# Fitting a nanobody to a Methanosarcina PKD domain

The nanobody in this study covered a patch of a PKD domain-containing protein from Methanosarcina, where a loop runs between two strands and a short helical segment lies nearby. This surface offered nonpolar side chains, charged groups and exposed backbone.

Target sequence: MSQYLKNEIAKPVAAFSAYFTSGKAPLTVVFTDKSAGLPEKWKWSFGDGITSREQNPKHQYSQEGNYKITLTVTNVAGSSTVTKTNYIKVTTNTKPSIYSESKINP

Starting nanobody sequence: EVQLVESGGGLVQPGGSLRLSCAASGFSISSYQMHWVRQAPGKGLEWIGRIDKGGDTVYAPSLKSLVTISRDNSKNTLYLQMNSLRAEDTATYYCVRGGSPGSGKFHYHWGQGTTVTVSS

Co-folded model of the target and the binder:
Amino acid sequence: MSQYLKNEIAKPVAAFSAYFTSGKAPLTVVFTDKSAGLPEKWKWSFGDGITSREQNPKHQYSQEGNYKITLTVTNVAGSSTVTKTNYIKVTTNTKPSIYSESKINP
Amino acid sequence: EVQLVESGGGLVQPGGSLRLSCAASGFSISSYQMHWVRQAPGKGLEWIGRIDKGGDTVYAPSLKSLVTISRDNSKNTLYLQMNSLRAEDTATYYCVRGGSPGSGKFHYHWGQGTTVTVSS
């Protein structure tokens, strides 16, 4: 059980890292909370309309794009938010031409 | 029953070093984030740092060069090594269990605390 009062604890400071931040679709990104302090709640926005309340979520991107990632962490003293723009880059293969790859010269 | 029992506190001279221990029972420390937090007399709680489930550490920037958090999973024990102690390090030091697997909610469990006094 928590023994602290709101005025005696600092709000957390949001921070995160991620692995596999670029690649071809489908791309699964592993996010790791690096926030300082004692967060009690996590909210992630993955930039594709999907969110998560897990501390250390994994998220799969199926469409190409550059995605903004936001993490908000909260405790009794307040919230802190960090945003990384253009942080995840997902690509797709281009369609082959109407000729096979071996027959087409650039 | 989850229990966290800190030990190793006491009186130490400025410039000295001290290692605090936190004996855990009722759970495996390797499965949870473990934190150290302190409270100086008349002050609020100050987060020192944590060790994550995989063994990576995160520290408060002001303390990063002065403290080291480690664990011994076979003894189910968390450690805080403190070096170059100063009068402002006088505080009660708490071991705190964080991070539940797979949950969007956390409930921190606190130990009883051990008191460190840094005095010349």
């Amino acid at each position: 059980m928590s023994q602290y009062l709101k005025n005696e604890i600092a709000k957390p400071v949001a921070a995160f890292s991620a692995y596999f931040t670029s690649g071809k679709a489908p791309l699964t990104v592993v996010f790791t909370d690096k926030s300082a302090g004692l967060p009690e709640k996590w909210k992630w926005s993955f930039g594709d309309g999907i969110t998560s309340r897990e501390q250390n979520p994994k998220h799969q991107y199926s469409q190409e794009g550059n995605y903004k990632i936001t993490l908000t962490v909260t405790n009794v003293a307040g919230s802190s938010t960090v945003t990384k723009t253009n942080y995840i880059k997902v690509t797709t293969n281009t369609k082959p031409s109407i000729y096979s790859e071996s027959k087409i010269n650039p | 029953e989850v229990q966290l029992v800190e030990s190793g506190g006491g009186l130490v001279q400025p410039g000295g070093s001290l290692r605090l221990s936190c004996a855990a029972s009722g759970f495996s420390i390797s499965s949870y984030q473990m934190h150290w937090v302190r409270q100086a007399p008349g002050k609020g709680l100050e987060w020192i740092g944590r060790i994550d489930k995989g063994g990576d550490t995160v520290y408060a920037p002001s303390l990063k060069s002065l403290v080291t958090i480690s664990r011994d999973n076979s003894k189910n024990t968390l450690y805080l090594q403190m070096n170059s102690l100063r009068a402002e390090d006088t505080a009660t030091y708490y071991c705190v269990r964080g991070g539940s697997p797979g949950s969007g909610k956390f409930h921190y469990h606190w130990g009883q605390g051990t008191t460190v006094t840094v005095s010349s």

All structures and binding effects described here were predicted by a model, and none was measured in an experiment. Residues are numbered sequentially along each chain, without an antibody numbering scheme.

In the starting complex, binder residues H35, V37, W47, Y108 and W110 gathered around target L38. Framework residues Q39 and L45 of the binder hydrogen-bonded to target E8, while R50 in its second binding loop, CDR2, bonded to the backbone of target D33 and S35. The third loop, CDR3, lay along target P39, E40, W42 and Q55. Each trial was built on and compared with the reference, meaning the best design up to that point.

## CDR3 and CDR2 beside the target's strands

In trial 1, our model estimated that G104S did not appreciably change binding. The binder's glycine had only grazed target R53, and the serine made similarly faint contact with target E40. Neither engaged the surface firmly, and the starting design remained the reference.

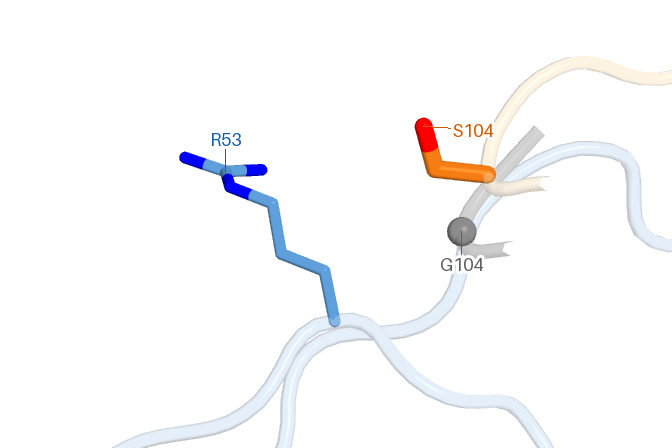
G104S is shown near target R53, with the old side chain in gray, the new one in orange and the target in blue. Throughout, dashed lines are the polar contacts of just the one model drawn; a bond that most other predictions lack is treated as absent in the text.

Introduced into the binder in trial 2, F106V gave a predicted affinity that was conserved. The phenylalanine had rested against target W42 and Q55. Valine lay against target E40 and W42, and its backbone hydrogen-bonded to that of E40, while binder V37 lost touch with target L38. Gains and losses may have balanced, and the substitution was not kept.

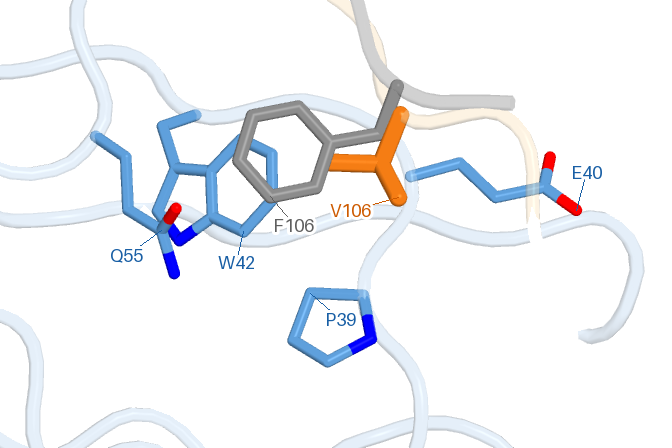
F106V is shown with target P39, E40, W42 and Q55.

Trial 3 evaluated V58I+F106A, and the result was a tighter predicted binder than the reference. In CDR2, isoleucine packed against target K34, which the shorter valine had hardly reached. Alanine at 106 made the same backbone bond and touched the same target residues as valine had in trial 2, and the contact between binder V37 and target L38 again disappeared. This time, binder K105 also settled against target E40 and K41, forming a salt bridge with E40.

A small residue at 106 may have let the two backbones approach, while isoleucine supplied more nonpolar surface for the lysine's hydrocarbon stem. Neither substitution was tested alone, so the credit could not be divided. The pair became part of the new reference.

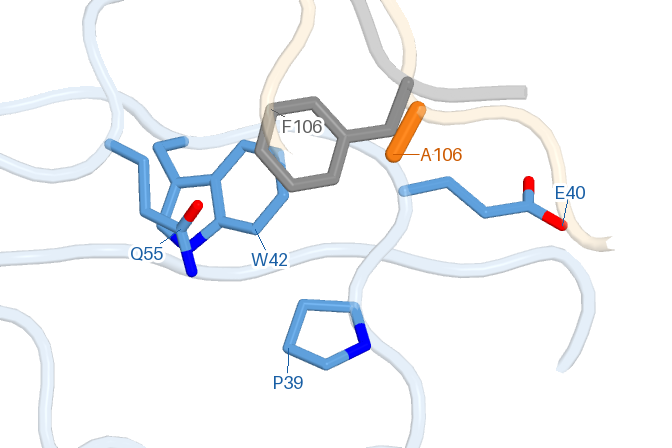
F106A is shown with target P39, E40, W42 and Q55.

Following S103T in trial 4, the binder was predicted to hold the target about as strongly as before. Serine had just brushed target R53, and threonine found no stable partner. A new contact between binder L45 and target L5 brought no evident benefit, so the reference stood.

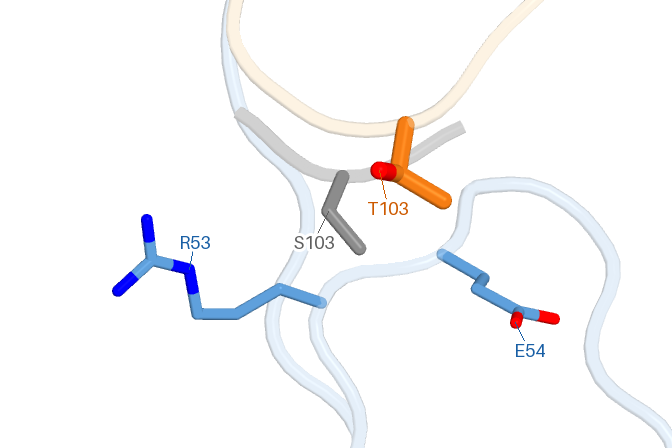
S103T is shown near target R53 and E54.

In trial 5, R50N+A106R was expected to lower affinity sharply. The model could not place this variant on the target reliably, so its contacts were unknown. In the reference, binder R50 made backbone contacts and a salt bridge with target D33, which a shorter, neutral asparagine could hardly reproduce. Arginine might also have been hard to fit where binder A106 sat against target E40 and W42. Either change could have been responsible, and both were discarded.

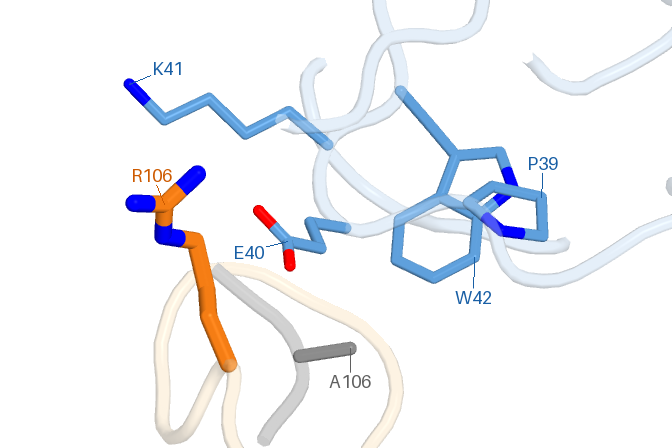
A106R is shown with target P39, E40, K41 and W42, with the variant laid onto the earlier design's pose.

For trial 6, our model estimated that P101I+K105R boosted binding. Binder P101 had leaned on target W42. Isoleucine made no lasting contact, but neighbouring binder S100 now met that tryptophan. Arginine at 105 kept the packing against target K41, although it gave up the salt bridge to target E40 and brought its positive charge close to that of K41. These contacts did not readily explain the gain. Both substitutions were carried forward.

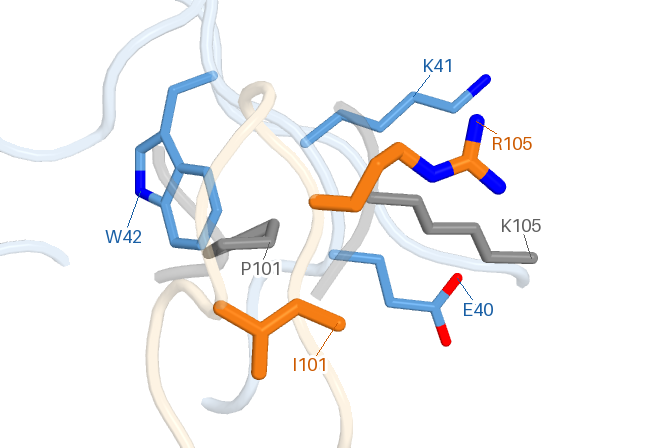
P101I+K105R is shown with target E40, K41 and W42.

## The target's L38 loop and the surface around W42

Introduced in trial 7, S100L+Y108I gave a predicted affinity that was severely compromised. Binder Y108 had covered target L38 and P39 and hydrogen-bonded to the P39 backbone, whereas isoleucine touched target E40 instead. Binder S100 had contacted target W42 and Q55, bonding to Q55 through its own backbone, but leucine only skimmed Q55.

The nanobody also shifted on the target. Its R50 lost the salt bridge to target D33 and the bond to target S35, and its R105 left target K41. Local substitutions had thus disturbed other parts of the modelled interface, and the pair was dropped.

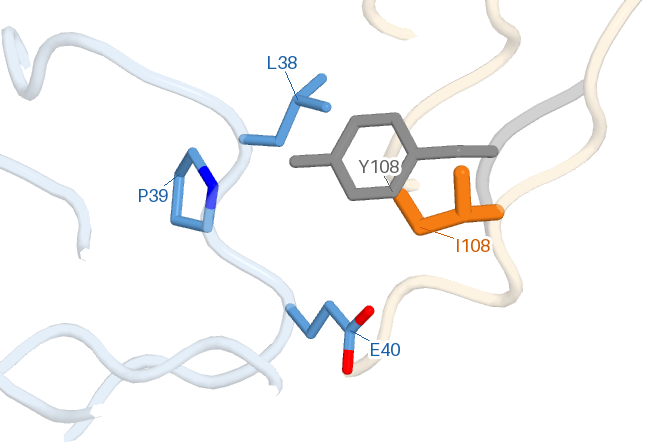
Y108I is shown with target L38, P39 and E40.

The pair evaluated in trial 8 was R50D+Y108V, and it produced a far looser predicted binder than the reference. No dependable arrangement of the complex emerged. On chemical grounds, aspartate could have repelled target D33, and valine lacked the ring and hydroxyl that tyrosine had offered to target L38 and P39. The two effects could not be separated, and the reference was retained.

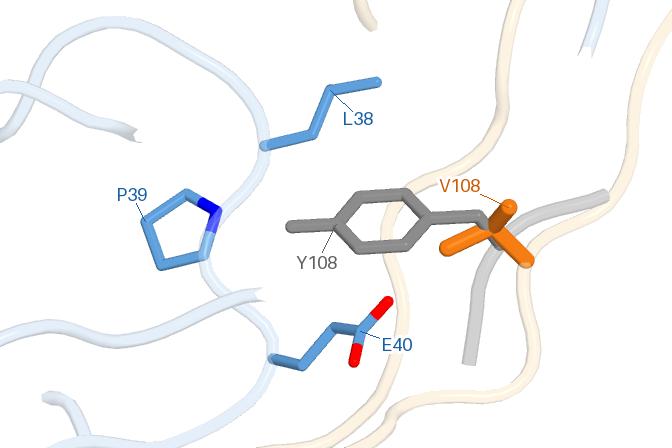
Y108V is shown with target L38, P39 and E40, with the variant superimposed on the earlier design's pose.

Following S100D+A106Q in trial 9, the binder was modelled as binding more weakly. Glutamine preserved alanine's backbone bond to target E40 and its packing against E40 and W42. Aspartate kept none of serine's contacts with target W42 and Q55. The visible loss was therefore at binder position 100, although a cost from the larger residue at 106 could not be excluded. Neither substitution was kept.

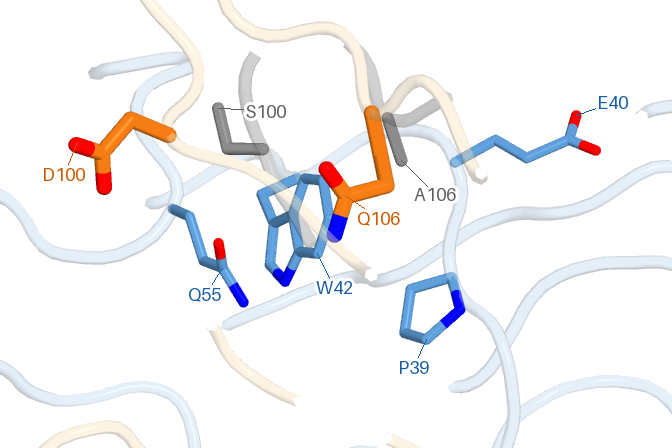
S100D+A106Q is shown with target P39, E40, W42 and Q55.

In trial 10, G104S+Y108T was expected to reduce affinity greatly. Serine, like glycine, stayed at the fringe of target E40, K41, W42 and R53. Threonine lost the tyrosine's hold on target L38 and P39. Farther away, binder L45 lost its backbone bond to target E8, and binder R50 lost its salt bridge to target D33 and its bond to S35.

Because G104S alone had been neutral in the starting design, Y108T was the likelier cause. A hydroxyl on a short side chain apparently could not replace the reach and broad face of tyrosine. The reference stayed unchanged.

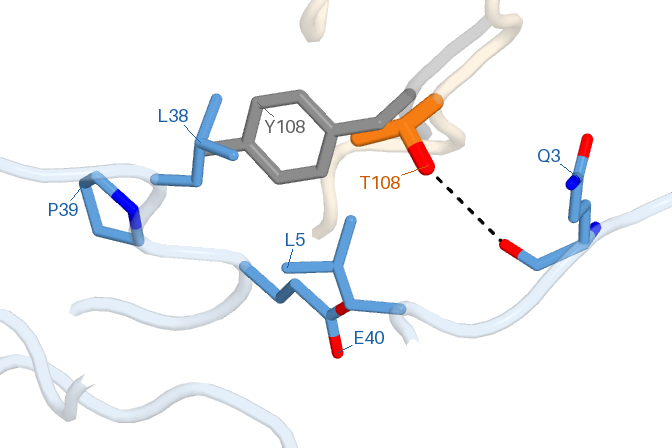
Y108T is shown with target Q3, L5, L38, P39 and E40.

## Around target K41, K34 and R53

Our model estimated that R105G, in trial 11, diminished binding. Arginine had lain against target K41, while glycine scarcely reached E40 or K41. Binder S100 also lost its packing against target W42 and its backbone bond to target Q55. Any relief from separating two positive charges seemed to be outweighed by lost packing or a more flexible loop, so arginine stayed.

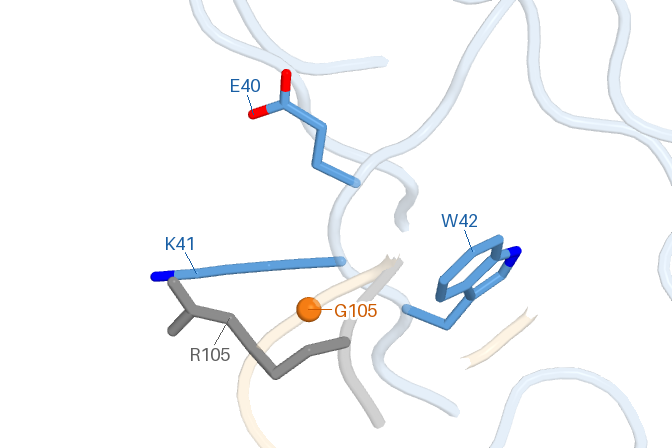
R105G is shown with target E40, K41 and W42.

Introduced in trial 12, G99F left the computed affinity essentially conserved. Glycine had made glancing contact with target W42 and Q55, and the added ring found no steady partner. Binder S100 lost its contacts with both of those residues at no clear cost, which cautioned against blaming earlier declines on those contacts alone. G99F was not adopted.

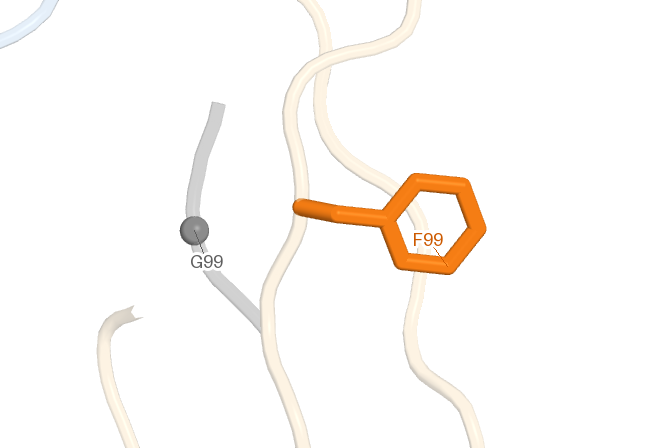
G99F is shown with the old binder laid onto the new pose and no target residue near enough to be drawn.

Trial 13 evaluated R50S+I58L, and the variant was predicted to be about as tight a binder as the reference. Serine gave up the arginine's interactions with target D33 and S35, while leucine maintained the packing against target K34. Meanwhile, binder D52 formed a salt bridge with K34, which may have compensated. Arginine at 50 was thus replaceable in this setting, but the reference did not change.

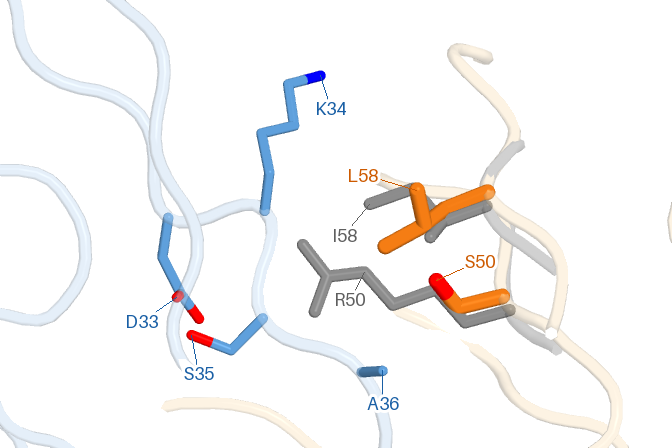
R50S+I58L is shown with target D33, K34, S35 and A36.

Following G104T+Y108A in trial 14, predicted binding was much weaker. Threonine gained packing against target R53, but alanine retained none of the tyrosine's contacts with target L38 and P39. The backbone bond between binder L45 and target E8 disappeared, as did binder S100's packing against target W42 and its bond to Q55. The resemblance to trial 10 suggested that removing the tyrosine was again the main cost. The pair was set aside.

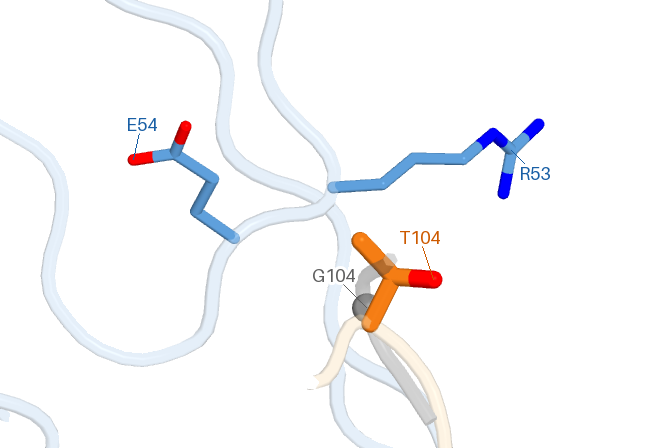
G104T is shown with target R53 and E54.

## CDR3 opposite target K41 and Q55

In trial 15, R105Y was expected to leave affinity intact. Tyrosine rested against target K41 as arginine had, without the neighbouring positive charge. Taken with the glycine result, this suggested that having a side chain to pack there mattered more than its charge. The reference kept R105.

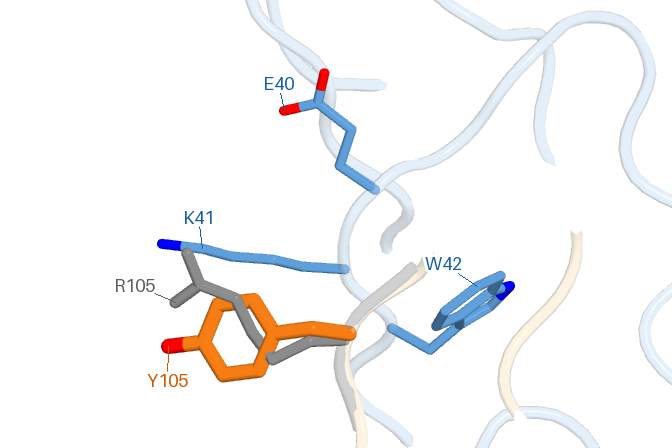
R105Y is shown with target E40, K41 and W42.

For trial 16, our model estimated that G98Q strengthened binding. Glycine had made no stable contact with the target, whereas glutamine hydrogen-bonded to target Q55. Glutamine's amide can both donate and accept hydrogen bonds, which suits a partner of the same kind. The new bond plausibly outweighed several losses: binder R50 no longer formed its salt bridge to target D33 or its bond to S35, and binder S100 left target W42. Since G98Q was made alone, the gain belonged to it, and it entered the reference.

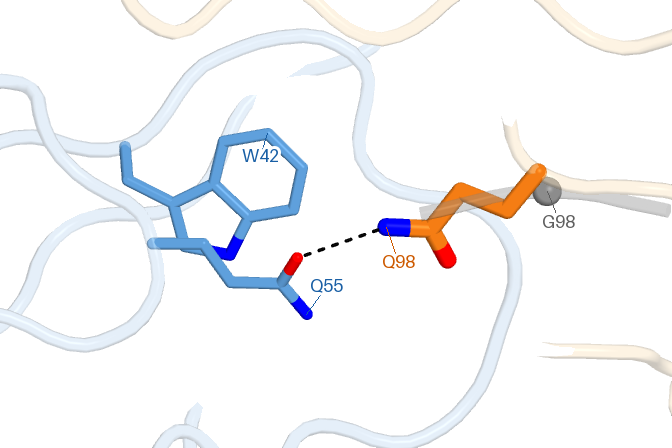
G98Q is shown with target W42 and Q55.

Introduced in trial 17, R105H gave a predicted affinity that was about unchanged. Histidine took over arginine's packing against target K41, consistent with a position that accepted several sizeable side chains. The substitution was not carried forward.

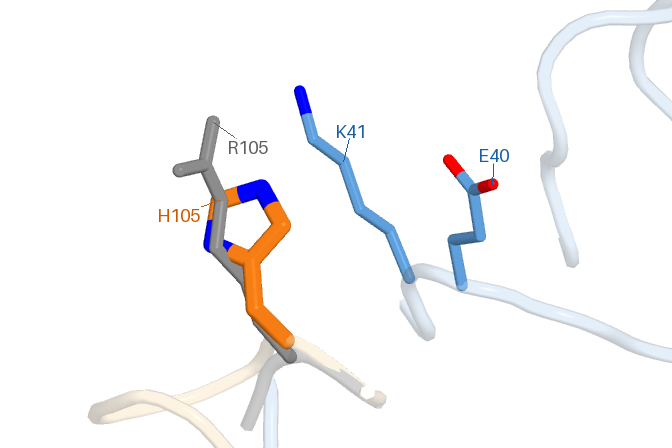
R105H is shown with target E40 and K41.

## The interface as a whole

The best design was the one from trial 16, carrying V58I+G98Q+P101I+K105R+F106A. It was predicted to bind far better than the starting nanobody, and its interface was modelled with confidence.

Final nanobody sequence: EVQLVESGGGLVQPGGSLRLSCAASGFSISSYQMHWVRQAPGKGLEWIGRIDKGGDTIYAPSLKSLVTISRDNSKNTLYLQMNSLRAEDTATYYCVRQGSIGSGRAHYHWGQGTTVTVSS

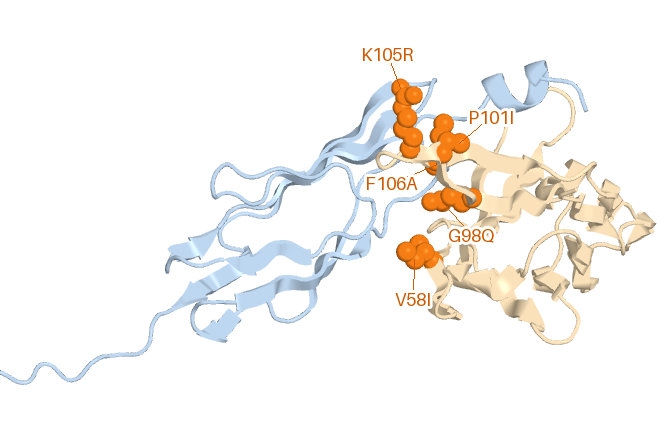
The final complex is shown with the target in pale blue, the binder in pale orange and the side chains that differ from the start as orange spheres.

The predictions favored a binder that surrounded target L38 with aromatic side chains, here H35, W47, Y108 and W110. Two of these, W47 and Y108, also hydrogen-bonded to the backbone of the target loop, while binder Q39 and L45 held the region around target E8. Of these positions, only 108 was varied. Every variant that replaced its tyrosine with a smaller, nonaromatic residue fared far worse, although each carried a second substitution.

Around that core, the predictions favored glutamine at binder position 98, which joined binder Q33 in hydrogen-bonding to target Q55. Position 105 called for enough side chain to lie against target K41, with arginine, tyrosine and histidine all serving. Alanine at 106, with its backbone bonded to target E40, was favored together with isoleucine at 58 against target K34, a contact that leucine also made. Isoleucine at 101 arrived as part of a favorable pair but had no clear role at the interface, and single substitutions at 99, 103 and 104 offered no predicted gain.

The predictions argued most consistently against removing binder Y108, and directly against glycine at 105. On the less certain evidence of paired substitutions, they also discouraged asparagine or aspartate at 50, leucine or aspartate at 100, and arginine or glutamine at 106.